Fitting a minibinder to a Persicobacter IPExxxVDY family protein

How do you cover aromatic rings when charged side chains sit right beside them? Rings generally like to be buried, while charges need water or a polar partner. This site on an IPExxxVDY family protein from Persicobacter has both, with tryptophan and tyrosines lying among lysines and arginines. Every structure and binding outcome here is computed, not measured.

The target sequence: MKKRRLLVENNYDFQLMGIVAPMRAYKMVWYINQAMRIAFAKQKECTVHPFGREPIDISFYTYEAPYGNYRFIENRAVKSPKGEIHYLIPELKEFDFLLYVQGEMHKDYFERLKNGLEQLSIVHYFKIFEVDRIKAKENLIF

The starting minibinder, 63 residues long: SNNMTDDEIVEYFKENYPSADKVLDYFLEQGVFIEEEVIEYKAKVKSGEIDYEKLLELLFGPR

Predicted structure:
């Protein structure tokens, strides 16, 4: 009986890291790539449709590893033509960047990521969240 | 640790990528910039709005 496949929602079986850093995303990503020998690559902006809110454009980077997929996301949306500031995860608006790993070995990859960030002097503060406790967690799936 | 300071990074780029085009092409190849960003920066360099030293300051300088 394949009980675990039937009982577990894989979309949210990962942890989320919020990062506070006074630097631009490309600089943070470049440092992470060099120090941890991974290859985050910037993607075209994605339009996200948060429930009950206007559509927002999100800037982000991805890295596909064996058995795991990394995402590094700017929490502040691309500025709208009206100049309004919107966040992918509004309850985490104090965090500049959001970072997580999905996939079969996501726990191992996430632990390596956590340890690598602890070694980076440019990372002044980060906090780990359980995705299930995030109200706007559906916005992380795009 | 394995982290380079901003000054060490600037010297690395001056030594290994001694022009604005080379620095920008490097970041494009690393995936850190997309093509649209590289085009914008190259235009600023060509127009004289920024030079090589200013580009390195914008990328790696204190903020």
């Amino acid at each position: 009986m394949k009980k675990r496949r039937l009982l577990v929602e894989n979309n949210y079986d990962f942890q989320l890291m919020g990062i506070v850093a006074p630097m631009r995303a490309y600089k943070m990503v470049w440092y992470i790539n060099q120090a941890m020998r991974i290859a985050f690559a910037k993607q075209k902006e994605c339009t996200v449709h948060p429930f009950g809110r206007e559509p927002i454009d999100i800037s982000f980077y991805t890295y596909e590893a064996p058995y795991g997929n990394y995402r590094f996301i700017e929490n502040r949306a691309v500025k709208s033509p009206k100049g309004e500031i919107h966040y992918l995860i509004p309850e985490l608006k104090e965090f500049d960047f959001l970072l997580y790993v999905q996939g079969e070995m996501h726990k191992d990859y996430f632990e390596r990521l956590k340890n690598g960030l602890e070694q980076l002097s440019i990372v002044h503060y980060f906090k780990i969240f359980e995705v299930d406790r995030i109200k706007a967690k559906e916005n992380l799936i795009f | 640790s394995n982290n380079m300071t901003d000054d060490e990074i600037v010297e690395y780029f001056k030594e290994n990528y001694p022009s604005a085009d080379k620095v920008l092409d490097y970041f494009l190849e690393q995936g850190v910039f997309i093509e649209e960003e590289v085009i914008e920066y190259k235009a600023k360099v060509k127009s004289g709005e920024i030079d090589y030293e200013k580009l390195l300051e914008l990328l790696f300088g204190p903020r």

At the outset, binder Ile9, Tyr26, Phe27 and Val32 gather around target Trp30, while binder Val32, Phe33 and Leu59 meet the target's own Tyr26. Binder Asp6 and Glu37 form salt bridges with target Lys27 and Lys42, respectively. Each variant is made from the best design so far, the current lead, and compared with it.

Problem: Does predicted binding rise after Val32→Phe in the binder?

Solution: No, it falls. The loop valine rests against target Tyr26 and Trp30, and with phenylalanine the binder cannot be placed reliably. The ring may be too bulky for this space. The starting design remains the current lead.

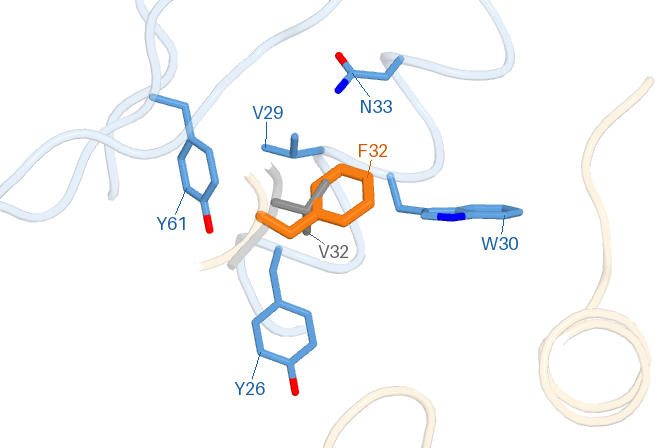
Val32→Phe, with the old side chain in gray, the new one in orange, and target residues including Tyr26, Val29 and Trp30 in blue. These views use one predicted model apiece and draw its polar contacts as dashes; the description keeps to bonds found in a majority of the models.

Problem: Is binder Phe60→Asp an upgrade over the current lead?

Solution: Yes, it is a predicted upgrade. Phenylalanine hydrogen-bonds to target Lys27 through the loop's backbone, whereas aspartate forms a salt bridge with that lysine, probably a better use of the side chain. Binder Gln30 also gains contact with target Trp30. The change is kept.

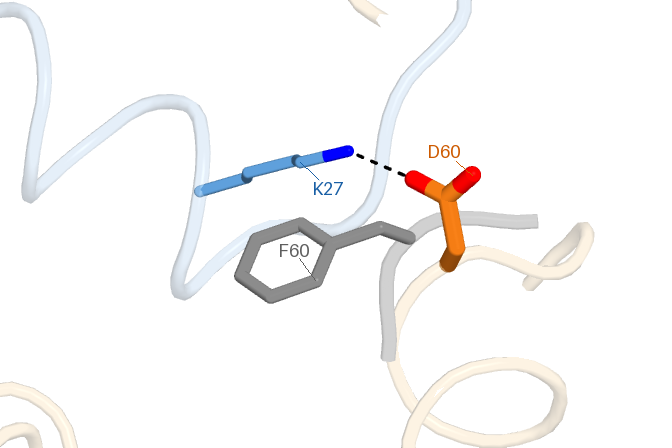
Phe60→Asp beside target Lys27, with the old binder overlaid on the new pose.

Problem: Does the binder with Asn2→Ile, Asp7→Glu and Val32→Ile retain less affinity than the current lead?

Solution: No, it is predicted to hold more. Position 2 goes from grazing target Ser121 to a backbone hydrogen bond with target Tyr31. Position 7, in helix 1, has no lasting contact either way. Binder Ile32 keeps target Trp30 but gives up target Tyr26 and Val29. No single change can take the credit, and all three carry forward.

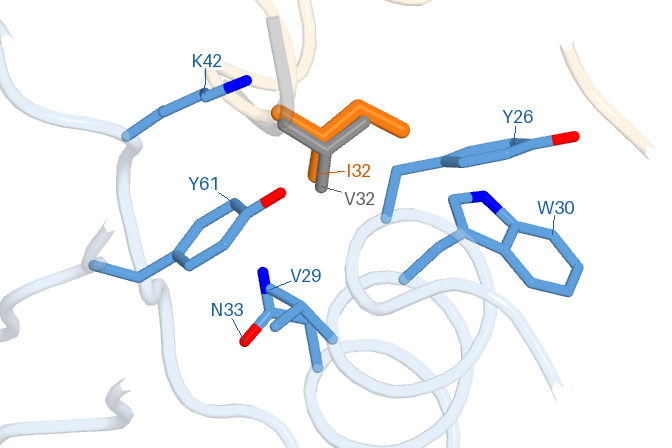
Val32→Ile among target Tyr26, Val29, Trp30 and Asn33.

Problem: Does binder Ile34→Asp weaken or strengthen binding?

Solution: It weakens predicted binding. The loop isoleucine lies along target Lys42, Gln43 and Lys44. Aspartate touches only Lys42, and the binder shifts. The nearby positive charges apparently do not repay the lost packing here, and the variant is dropped.

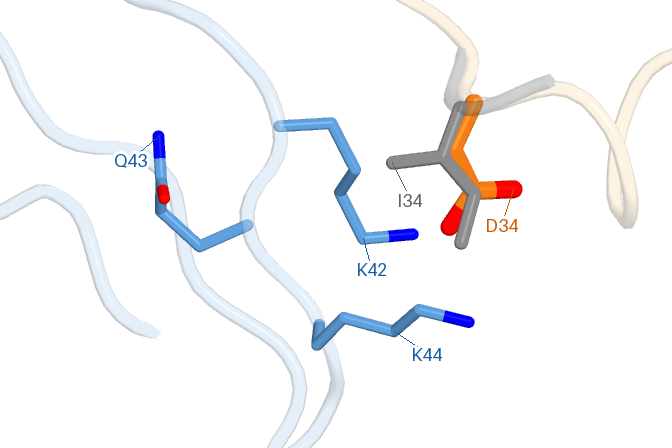
Ile34→Asp next to target Lys42, Gln43 and Lys44.

Problem: In short, what is the expected effect of binder Arg63→Gln?

Solution: It is expected to diminish binding sharply. The terminal arginine forms a salt bridge with target Glu74, despite sitting near the like charge of target Arg24. Neutral glutamine only brushes them, which suggests the attraction outweighs the repulsion. Arginine stays.

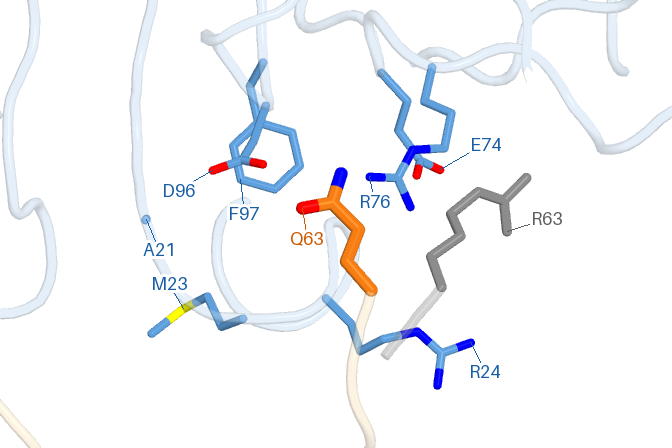
Arg63→Gln with target Met23, Arg24, Glu74, Asp96 and Phe97.

Problem: What is the expected binding outcome of Tyr52→Phe with Asp60→Phe in the binder?

Solution: Diminished binding is predicted. Position 52, in helix 4, has no steady partner on the target with either ring. Position 60 trades its salt bridge to target Lys27 for a backbone hydrogen bond, the likelier cause given the earlier result there. Neither change is kept.

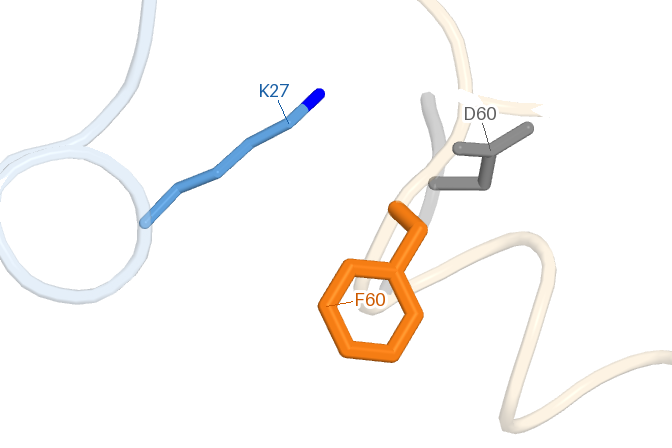
Asp60→Phe beside target Lys27, with the old binder overlaid on the new pose.

Problem: Does binding rise after binder Phe27→Leu?

Solution: No, computed binding falls steeply. Phenylalanine reaches from helix 2 to target Tyr26, while leucine makes no lasting contact. Being hydrophobic seems insufficient without the ring's reach and flat face. The current lead stands.

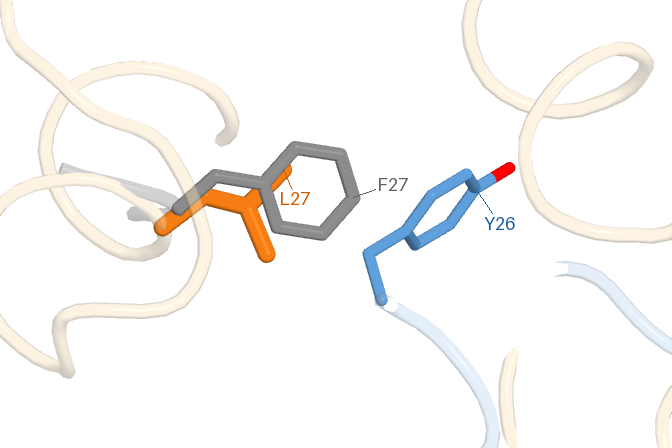
Phe27→Leu near target Tyr26.

Problem: Is binder Leu59→Lys an upgrade for binding?

Solution: Yes, it is modelled as an upgrade. The loop leucine leans on target Tyr26 and makes backbone hydrogen bonds to target Arg24 and Tyr26, while lysine holds nothing steadily. The gain may arise elsewhere, as binder Phe27 meets target Trp30 and binder Ile32 meets target Tyr26 and Val29. Lysine carries forward.

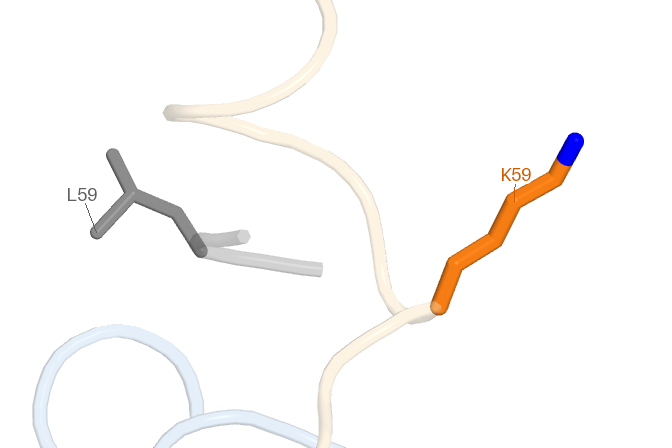
Leu59→Lys, with the old binder overlaid on the new pose and no target residue near enough to draw.

Problem: Does the binder with Ile9→Leu and Ile34→Asp retain less affinity than the current lead?

Solution: No, its predicted affinity is higher. In helix 1, leucine keeps target Trp30 and Tyr31 and adds target Gln34. Position 34 goes from resting on target Lys42 and Lys44 to skimming Lys42. The pose shifts, and binder Asp6 gains hydrogen bonds to target Tyr31 and Ser121. Aspartate alone loses in an earlier background, but leucine is never tested alone, so the gain belongs to the pair. Both are kept.

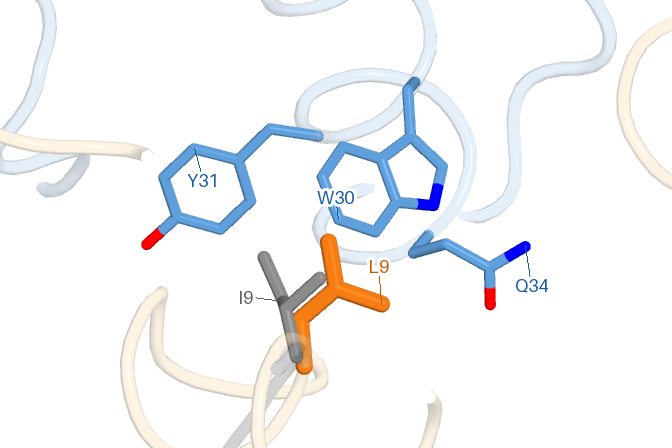
Ile9→Leu with target Trp30, Tyr31 and Gln34, the old binder overlaid on the new pose.

Problem: Do binder Asn3→Gln, Tyr41→Glu and Leu56→Glu together weaken or strengthen binding?

Solution: They greatly weaken modelled binding. The binder moves, and position 3 swaps hydrogen bonds with target Gln34, Ala35 and Arg37 for ones with Ser121 and Ile122. Position 41, in helix 3, loses target Arg24 and Tyr26. Position 56, in helix 4, leaves target Trp30 for a backbone hydrogen bond to target Lys27. Glutamate is plausibly a poor cover for rings, though the effects cannot be separated. All three are discarded.

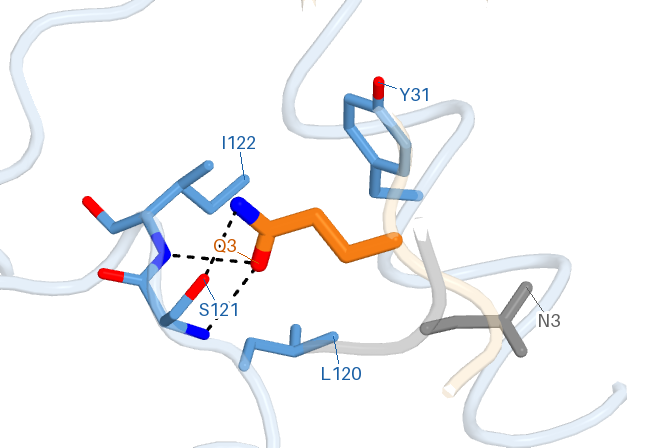
Asn3→Gln with target Tyr31, Ser121 and Ile122, the old binder overlaid on the new pose.

Problem: Briefly, what should we expect from binder Asp34→Phe with Asp60→Ser?

Solution: Binding is expected to drop a long way. Both loop aspartates make only glancing contact in the current lead. Phenylalanine settles against target Lys42, Gln43 and Lys44, and serine grazes target Glu74. However, the pose shifts and binder Asp6 loses target Tyr31 and Ser121, which may outweigh the new packing. Both aspartates stay.

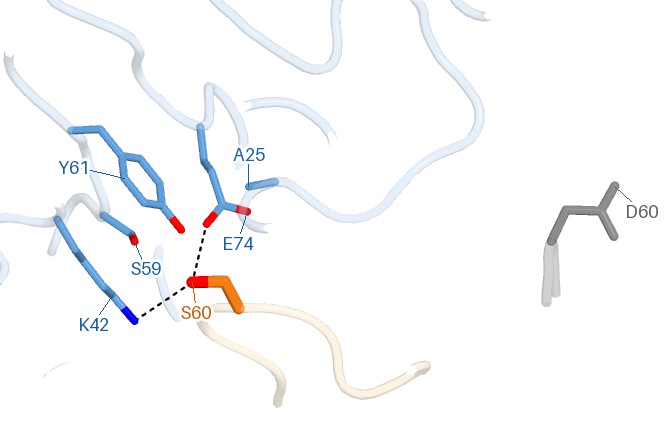
Asp60→Ser with target Ala25, Lys42 and Glu74, the old binder overlaid on the new pose.

Problem: What is the expected binding outcome of binder Leu56→Trp?

Solution: Much weaker binding is predicted. Leucine sits against target Trp30, whereas tryptophan makes backbone hydrogen bonds to target Tyr26 and Lys27. The larger ring probably forces the accompanying shift, in which binder Asp6 again loses target Tyr31 and Ser121. Leucine is retained.

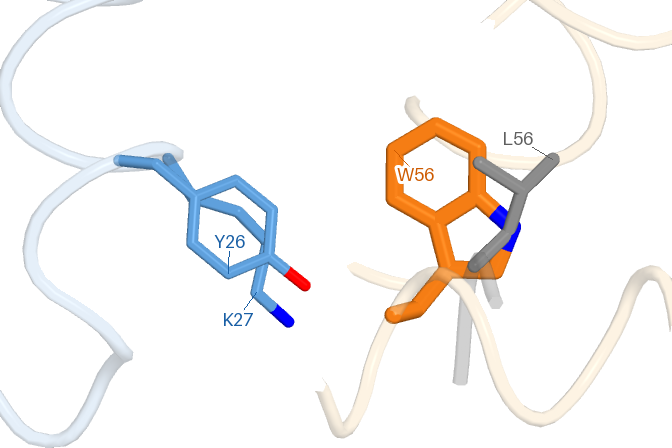
Leu56→Trp with target Tyr26 and Lys27, the old binder overlaid on the new pose.

Problem: Does binding rise after binder Leu55→Ser?

Solution: No, it is predicted to fall sharply. This helix 4 position loses its backbone hydrogen bond to target Tyr26, and the binder moves. Serine has the same backbone atoms, so leucine's side chain may be what holds the helix in place. The change is dropped.

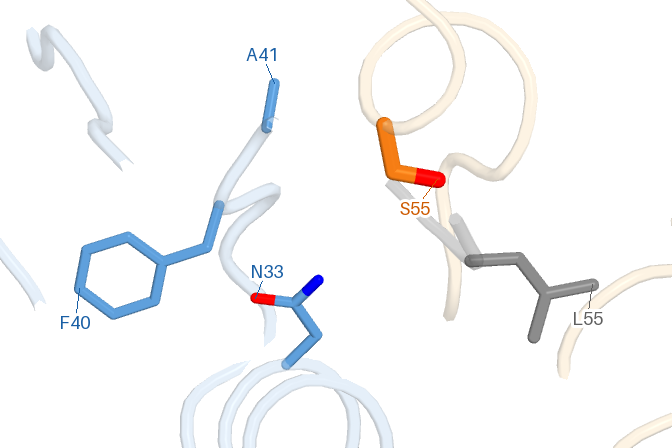
Leu55→Ser with target Asn33, Phe40 and Ala41, the old binder overlaid on the new pose.

Problem: Is binder Leu9→Lys an upgrade over the current lead?

Solution: No, it is a large predicted downgrade. Leucine nestles among target Trp30, Tyr31 and Gln34, and with lysine no dependable arrangement of the complex emerges. Burying a charge there probably costs too much. The current lead is unchanged.

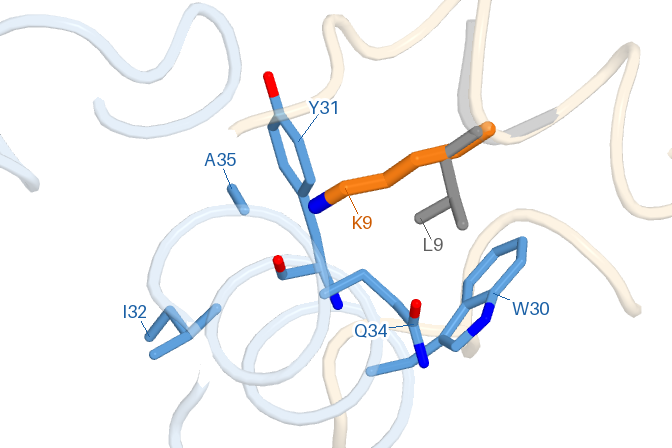
Leu9→Lys overlaid on the earlier pose, with target Trp30, Tyr31 and Gln34.

Problem: Does the Lys59→Arg binder retain less affinity than the current lead?

Solution: Yes, it is predicted to retain far less. Lysine only brushes target Met23, yet the arginine variant finds no convincing pose. The charge is the same, and the contacts do not explain the loss. Lysine stays.

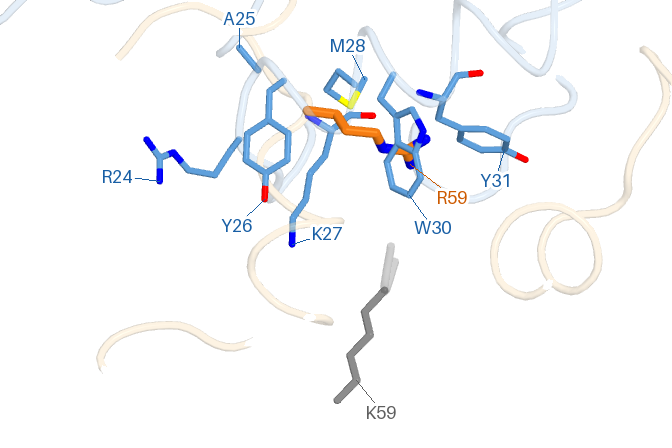
Lys59→Arg overlaid on the earlier pose, with target Arg24, Tyr26, Lys27 and Trp30.

Problem: Does binder Gln30→His weaken or strengthen binding?

Solution: It strengthens computed binding. Both side chains, on helix 2, scarcely reach target Phe40 and Ala41, so the contacts offer no reason for the gain. This variant becomes the current lead.

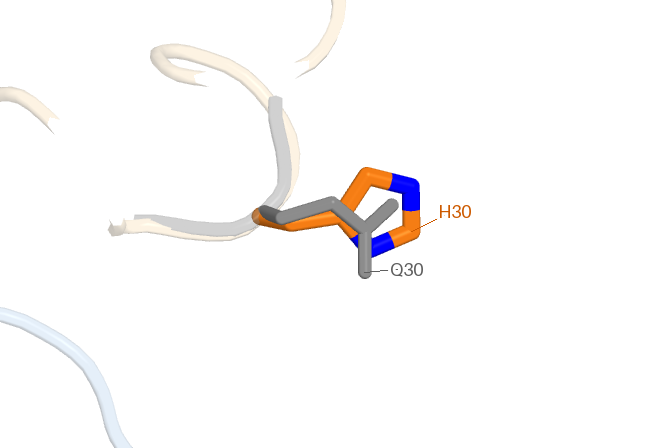
Gln30→His, with no target residue near enough to draw.

Problem: What is the expected effect of binder Lys59→Leu with Asp60→Phe?

Solution: Binding is expected to diminish greatly. The old pair lightly touches the target around Met23. Leucine now packs against target Tyr26, and the new pair makes backbone hydrogen bonds to target Tyr26 and Lys27. But the pose shifts and binder Ile2 leaves target Gly116, Gln119 and Leu120, so local gains may carry a distant cost. Neither change is kept.

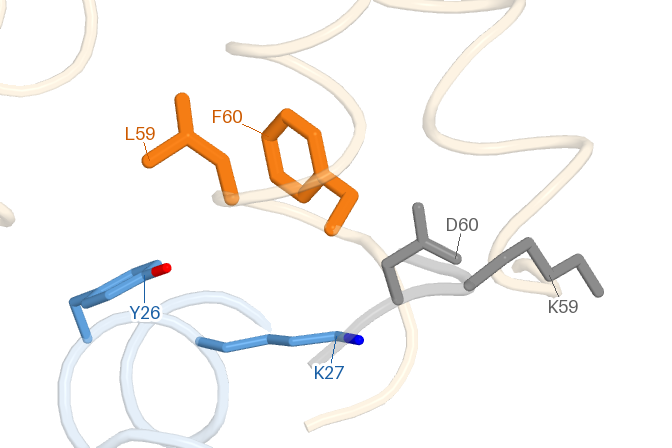
Lys59→Leu and Asp60→Phe with target Tyr26 and Lys27, the old binder overlaid on the new pose.

Problem: What is the expected binding outcome of binder Leu58→Glu, Lys59→Leu and Asp60→Phe together?

Solution: Far weaker binding is predicted. Loop position 58 gives up its packing against target Trp30 and Tyr31. In a shifted pose, the three new residues hydrogen-bond through their backbones to target Tyr26 or Lys27. The lost packing may contribute, but the other two changes already do badly without glutamate. The variant is set aside.

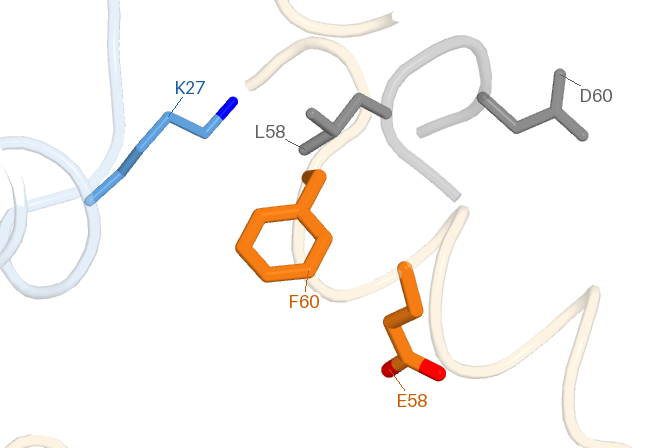
Leu58→Glu and Asp60→Phe with target Lys27, the old binder overlaid on the new pose.

Problem: Does binding rise after binder Lys59→Leu alone?

Solution: No, predicted binding falls heavily. Lysine's faint contact with target Met23 gives way to a complex that cannot be modelled with confidence. That contact hardly explains the result, but this change alone is enough for a large loss, so the previous two variants say little about their other changes. Lysine remains.

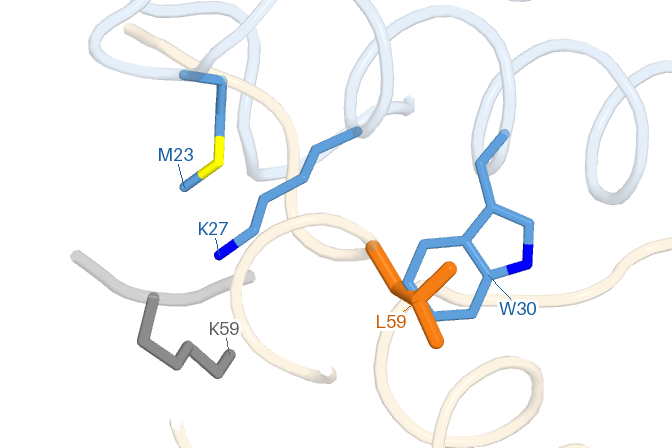
Lys59→Leu overlaid on the earlier pose, with target Met23, Lys27 and Trp30.

The best design overall is the Gln30→His variant, which also carries Asn2→Ile, Asp7→Glu, Ile9→Leu, Val32→Ile, Ile34→Asp, Leu59→Lys and Phe60→Asp. It is predicted to bind far better than the start, with a confidently modelled interface.

Its sequence: SINMTDEELVEYFKENYPSADKVLDYFLEHGIFDEEEVIEYKAKVKSGEIDYEKLLELKDGPR

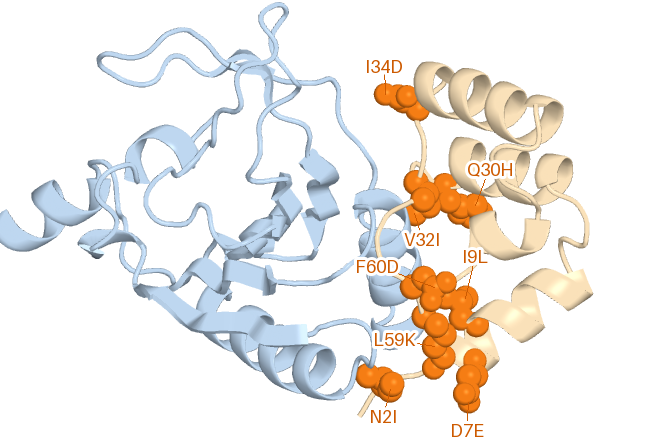
The final complex, with the target in pale blue, the binder in pale orange, and side chains that differ from the start as orange spheres.

What does this target want? The predictions favor a fitted hydrophobic cover over target Tyr26, Trp30 and Tyr31. On the binder, that means leucines at 9, 56 and 58, an aromatic ring at 27 and a compact branched side chain at 32, supported by Phe13, Phe33 and Tyr41. Binder Leu55 seems to position a backbone hydrogen bond to target Tyr26, and binder Ile2 covers a separate patch around target Leu120.

Around that cover, the favored design uses polar partners. Binder Asn3 hydrogen-bonds to target Gln34, Ala35 and Arg37, and binder Asp6 to target Tyr31 and Ser121. Binder Gly31 and Glu37 hold target Lys42 by a backbone hydrogen bond and a salt bridge. The predictions also favor binder His30, Lys59, Asp60 and Arg63, although contacts do not directly explain the first two, and the salt bridges of the last two belong to earlier poses.

The predictions argue against extra bulk at binder positions 32 and 56, charge at 9, serine at 55, loss of the ring at 27, and leucine or arginine at 59. They also favor judging the whole interface, since several variants gain contacts locally while shifting the binder away from partners elsewhere.